Designing an antibody Fv against an archaeal DUF1059 domain-containing protein

A tyrosine on a helix of the target, a DUF1059 domain-containing protein from Archaea, lay where both chains of the starting antibody could reach it. Every structure described here was modeled, and every binding outcome was predicted from those models rather than measured.

Target sequence: MFYISCTYKIMATFLYKCRDVGYDCGFEFSAHSRDDLMPRIRIHSRYAHNIYEMTDEMKKKVEEAIKQID

Starting Fv: VH: EVQLVQSGAEVKKPGESLKISCKGSGYTFTDYHIGWVRQMPGKGLEWMGMINPRSSIIYYSEKFKVQVTISADKSISTAYLQWSSLKASDTAMYYCARLIHWDYGAYDYWGQGTLVTVSS VL: DIVMTQTPLSLSVTPGQPASISCRSSQSLVSSDGDIFLHWYLQKPGQSPQLLIYEASKRASGVPDRFSGSGSGTDFTLKISRVEAEDVGVYYCMQDLKKSSTFGQGTKVEIK

Computed backbone of the complex, before any changes:
Amino acid sequence: MFYISCTYKIMATFLYKCRDVGYDCGFEFSAHSRDDLMPRIRIHSRYAHNIYEMTDEMKKKVEEAIKQID
Amino acid sequence: EVQLVQSGAEVKKPGESLKISCKGSGYTFTDYHIGWVRQMPGKGLEWMGMINPRSSIIYYSEKFKVQVTISADKSISTAYLQWSSLKASDTAMYYCARLIHWDYGAYDYWGQGTLVTVSS
Amino acid sequence: DIVMTQTPLSLSVTPGQPASISCRSSQSLVSSDGDIFLHWYLQKPGQSPQLLIYEASKRASGVPDRFSGSGSGTDFTLKISRVEAEDVGVYYCMQDLKKSSTFGQGTKVEIK
């Protein structure tokens, strides 16, 4: 039965823009979930902005900057 | 197309200075670290250090910290590796590589290498 | 510095047979957020190194699915399910957990 696979194909799109958290940076990344975005945002922040460990405050700021764009 | 093009092979004598280059193209140079890797003849890879061209922050391997200088000129998308006084033991192949930042944290593009030969 | 130890240092394989390379680190390469900072490179004879596996298990673009990586913490493995002639070269693991990186000693893979 294919009904479960049909529900998996209806996905939201979430967008992160590095500039929205205060960096002079053109990085943007989209994914189908917030949880898929976070590892990529951590890797970018580490290597582009030398943030090797995000504080809980920074994590919250990043989470709040993520927008659903369908 | 992303490319890292290194300066040509060098034949030097002990005590001479040297500056080799790595020019990046096909991407935004200041968005990625450039790392330098040494390979002595017949030996493995040794990480020497890396630079963030946007901030000019440099991280060195402890082994190489006092032996070389890493720098970059972001206006011409170029990173440099430099010796003030070469030794015969500096004879090696030197690679630059770009550290990817958006999908994974690894060196995804490598220069062709610069062979440095220091004759004693 | 984080020490990376590869075993074996040399491997001679009959074409079509599997190969397995181990990499052990002196400290965990997994961050508190669960990110894994272990990567594999291949240097074919006469060539620059090329990225093979990143984040322990993810294949770089264009890498055939006969290559797989696994492991966490301090113990990591690269497997080639069926070695081909084009797979000869030296395989390196590398860590970049902190502000410095370290390669393993390398594992030379040859065709028998």

Antibody residues carry HC (heavy chain) or LC (light chain) and are numbered sequentially along each chain. Unprefixed residues, including that tyrosine, Y47, belong to the target. Each candidate was built on the best design so far, called the working design, and replaced it only where stated.

1. HC I100->S + HC H101->L altered CDR-H3, where the isoleucine grazed Y47 and the histidine lay against F27, H44, Y47 and A48, hydrogen bonding to H44. When these mutations were introduced, predicted binding was essentially unchanged. Serine made no lasting contact and leucine kept only Y47, while HC W102 gained contact with E28, perhaps offsetting the losses.

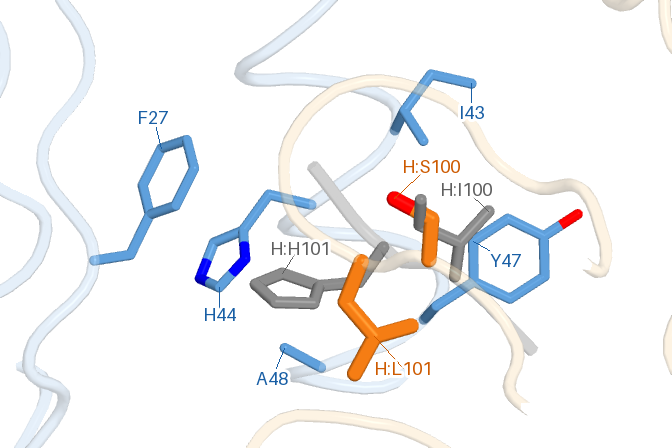
HC I100->S + HC H101->L, with old side chains gray, new ones orange, and target F27, H44, Y47 and A48 blue. Throughout, dashed lines are the polar contacts of just the one model drawn; some don't hold up in repeat predictions, and the text doesn't count them.

2. HC G105->T + LC D96->L replaced a CDR-H3 glycine that brushed I43 and Y47 and a CDR-L3 aspartate that hydrogen bonded to Y47 and, through its backbone, R46. Following these mutations, predicted binding was reduced. No reliable pose emerged, so crowding by threonine and loss of a polar partner for Y47 both remained possible causes.

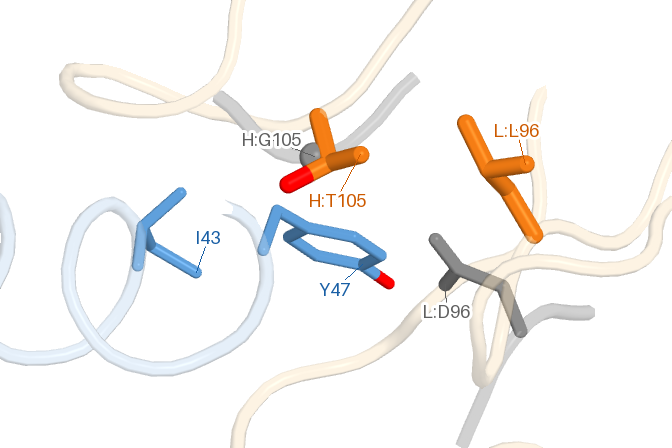
HC G105->T + LC D96->L beside I43 and Y47.

3. HC D31->R + LC F37->L changed a CDR-H1 aspartate without stable contacts and a CDR-L1 phenylalanine resting on I43 and R46. Grafting them onto the working design greatly loosened its predicted grip. The complex could not be placed with confidence. Losing the aromatic ring seemed the likelier cause, although neither mutation was tested alone.

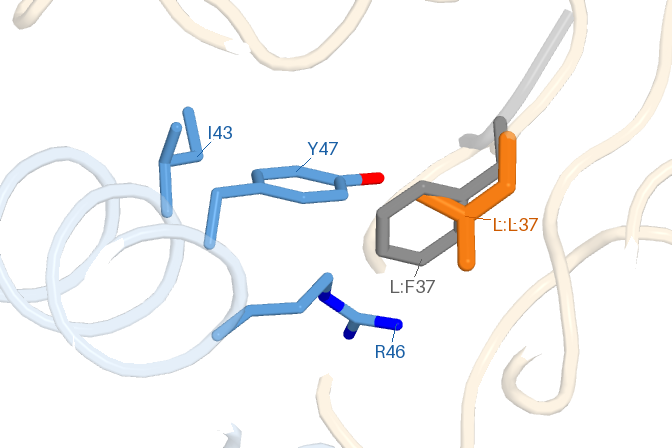
LC F37->L beside I43, R46 and Y47.

4. HC H101->N exchanged the histidine lying against F27, H44, Y47 and A48 for a smaller amide. When it was introduced, modeled binding stayed about the same. Asparagine held H44 through backbone hydrogen bonds and still touched Y47, which apparently sufficed.

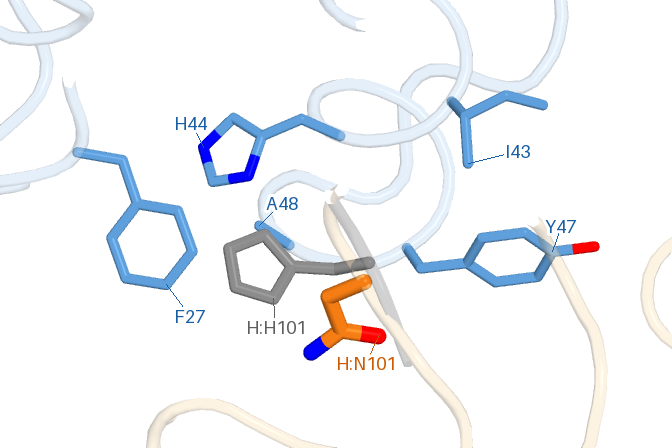
HC H101->N among F27, H44, Y47 and A48.

5. LC K98->R replaced a CDR-L3 lysine that only skimmed R46 and Y52. Following the mutation, predicted binding was essentially unaltered. Arginine skimmed the same residues, consistent with a conservative exchange at the rim of the interface.

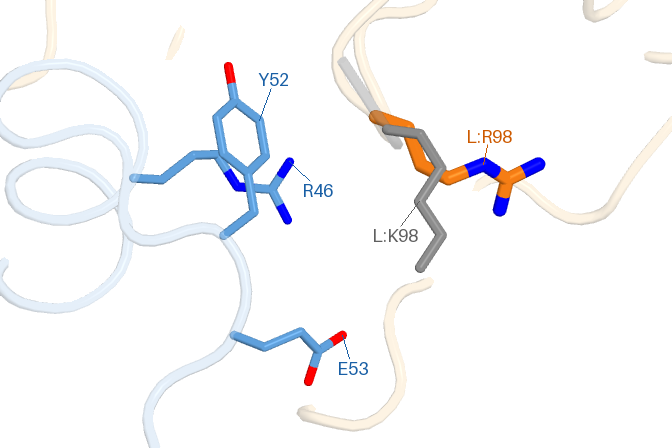
LC K98->R near R46, Y52 and E53.

6. LC K99->G removed the neighboring side chain, which leaned on Y52. Grafting it onto the working design left the predicted grip much as before. The glycine backbone hydrogen bonded to Y52, salt bridges joined HC R54 to D24 and LC D33 to R42, and LC D96 settled against Y47. These gains may have balanced the lost packing.

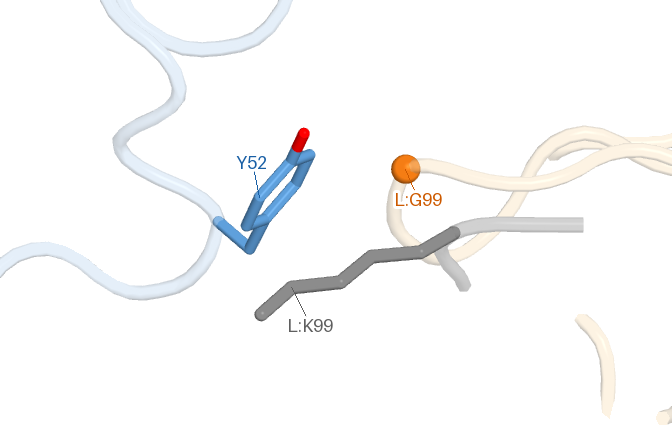
LC K99->G beside Y52.

7. HC D103->P replaced the CDR-H3 aspartate that formed a salt bridge with R40. When it was introduced, predicted binding improved, and this candidate became the working design. The proline backbone hydrogen bonded to R40, HC W102 shifted from F27 onto R40, and LC D96 packed against Y47. Proline restricts backbone motion and may have held the loop in a shape worth more than the salt bridge.

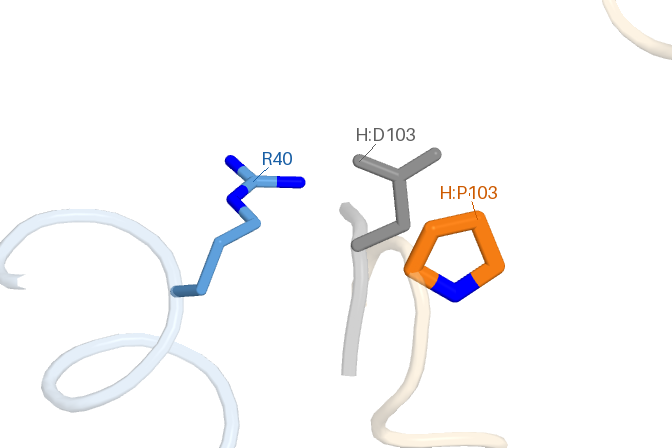
HC D103->P beside R40.

8. LC D35->W put a large aromatic group where a CDR-L1 aspartate had paired with the charge of R42. Following the mutation, predicted binding was sharply reduced. Tryptophan lay against P39 and I43, and the salt bridge was gone. Its bulk may have fitted poorly beside the helix, but the contacts alone did not explain so large a drop.

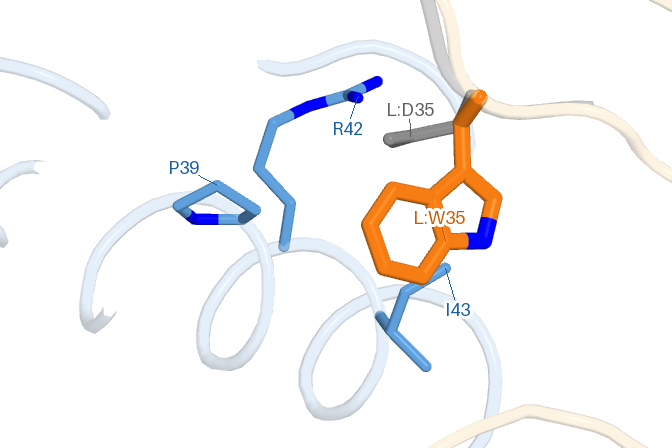
LC D35->W near P39, R42 and I43.

9. HC H101->N was tried again, now with HC P103 present and the histidine still touching F27, H44, Y47 and A48. Grafting it on tightened the predicted grip, and it was carried forward. Asparagine hydrogen bonded to H44 and nestled against H44, Y47 and A48, while HC W102 regained F27. Since the same mutation had been neutral in candidate 4, the smaller residue probably paid off only in the proline-containing loop.

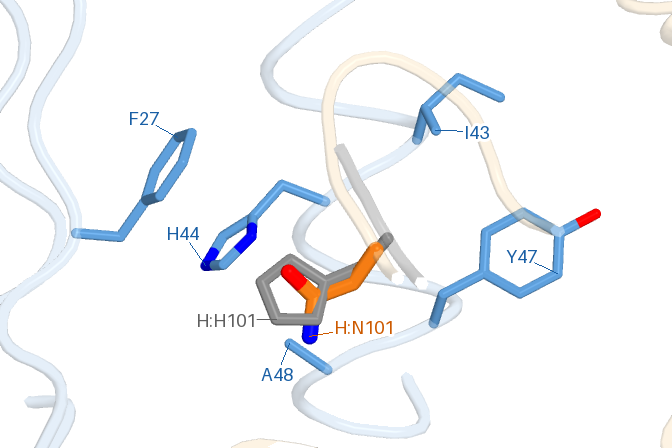
HC H101->N with F27, I43, H44, Y47 and A48.

10. HC G105->A added a methyl group to the glycine lightly touching I43 and Y47. When it was introduced, computed binding hardly changed. Alanine, HC H33 and HC M50 all gained packing against Y47, but HC H33 lost A48, HC R54 its salt bridge to D24, and HC Y59 its packing against N50. The gains and losses apparently canceled.

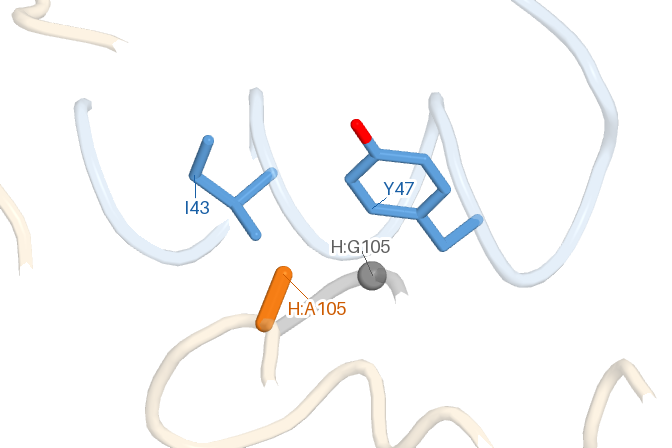
HC G105->A beside I43 and Y47.

11. LC D35->R + LC E55->G replaced the salt-bridge partner of R42 and a CDR-L2 glutamate that grazed I43. Following these mutations, predicted binding fell steeply, and no dependable pose was found. Removing acids and adding a long cation near an arginine-rich helix plausibly caused repulsion, though the two effects could not be separated.

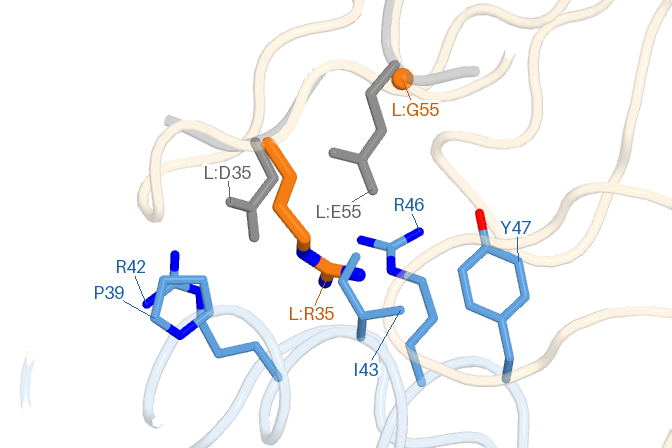
LC D35->R + LC E55->G, overlaid on the working design's pose, near P39, R42, I43 and R46.

12. LC F37->E put a carboxylate in place of the ring that now covered I43, R46 and Y47. Grafting it onto the working design severely weakened the predicted grip and left the pose uncertain. Despite the nearby arginine, this patch seemed to need a broad nonpolar surface, in keeping with candidate 3.

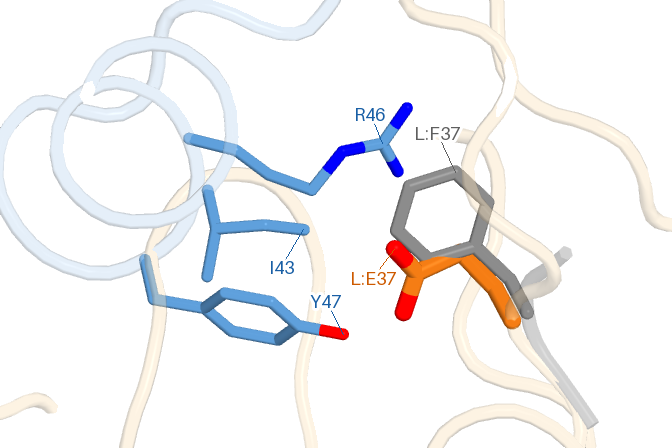
LC F37->E, overlaid on the working design's pose, beside I43, R46 and Y47.

13. HC H33->Q + LC D96->N changed partners of Y47 in both chains. The CDR-H1 histidine hydrogen bonded to the Y47 backbone and N50 and touched A48, while the aspartate bonded to Y47 and R46. When the pair was introduced, predicted binding improved, and both mutations were kept. Glutamine retained only the Y47 backbone bond. Asparagine preserved the aspartate's contacts and added a backbone bond to Y47, and HC N101 gained a backbone-to-backbone bond with H44. Neutral amides may have suited burial around the tyrosine, but neither mutation could be credited alone.

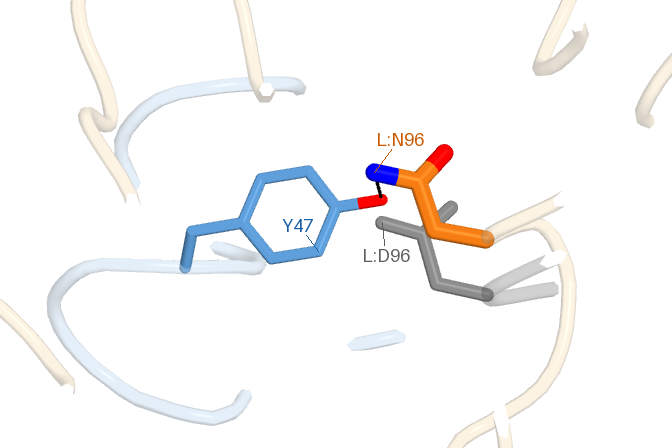
LC D96->N beside Y47.

14. HC R54->Y replaced a CDR-H2 arginine that hydrogen bonded to the backbone of D24. Following the mutation, modeled binding was practically unaltered. Tyrosine also bonded to D24, suggesting that either donor could serve.

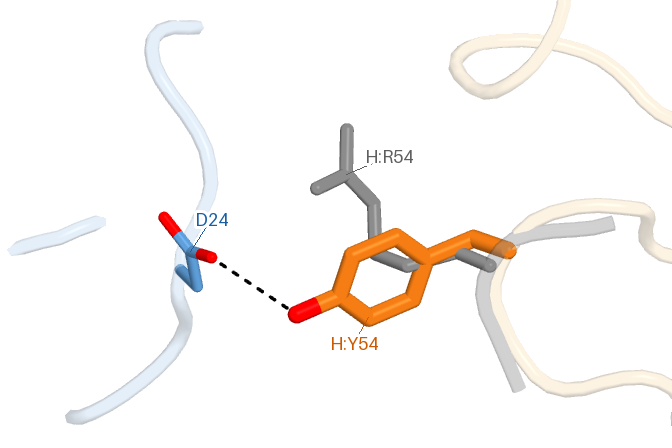
HC R54->Y beside D24.

15. LC D35->I exchanged the aspartate paired with R42 for a branched hydrocarbon. Grafting it on left the predicted grip about the same. Isoleucine rested against P39 and I43, while LC N96 lost its packing against Y47. The salt bridge thus appeared replaceable, pointing to size as the trouble with tryptophan.

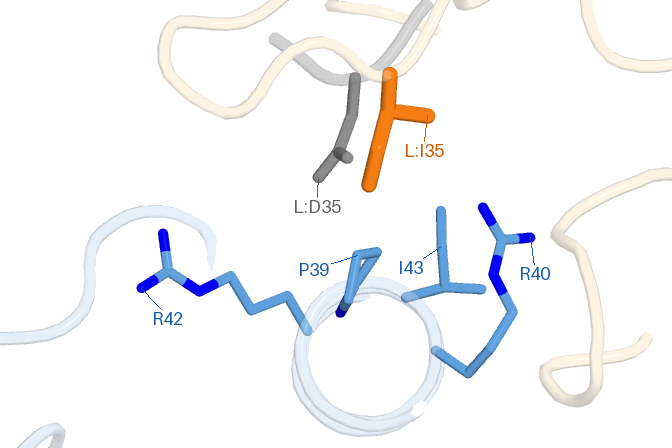
LC D35->I near P39, R40, R42 and I43.

The best design was candidate 13, which carried HC H33->Q + HC H101->N + HC D103->P + LC D96->N and was predicted to bind far better than the starting Fv.

Final Fv: VH: EVQLVQSGAEVKKPGESLKISCKGSGYTFTDYQIGWVRQMPGKGLEWMGMINPRSSIIYYSEKFKVQVTISADKSISTAYLQWSSLKASDTAMYYCARLINWPYGAYDYWGQGTLVTVSS VL: DIVMTQTPLSLSVTPGQPASISCRSSQSLVSSDGDIFLHWYLQKPGQSPQLLIYEASKRASGVPDRFSGSGSGTDFTLKISRVEAEDVGVYYCMQNLKKSSTFGQGTKVEIK

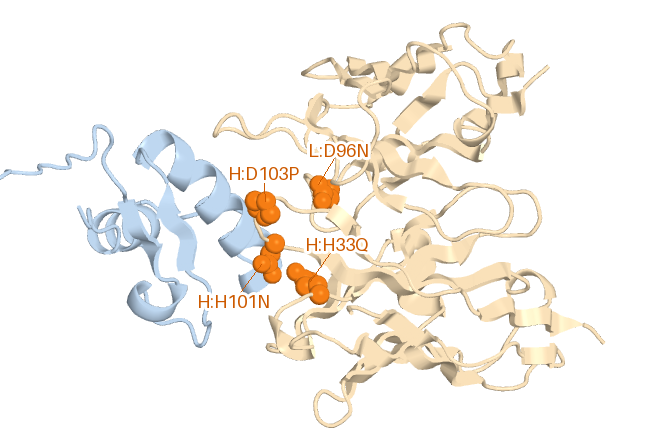
The final complex, with the target pale blue, the antibody pale orange, and side chains that differ from the start as orange spheres.

Overall, the predictions favored surrounding Y47 with hydrogen-bonding amides at HC 33, HC 101 and LC 96, backed by nonpolar packing from HC L99 and an aromatic ring at LC 37. In CDR-H3 they favored proline at HC 103, with HC W102 spanning F27, F29 and R40. Polar CDR-H2 residues engaged N50, and the acids LC D35 and LC E55 paired with R42 and R40, although a compact hydrophobe served about as well at LC 35. The predictions argued against losing the ring at LC 37, putting a bulky residue at LC 35, making that light-chain face more positive, or combining threonine at HC 105 with leucine at LC 96.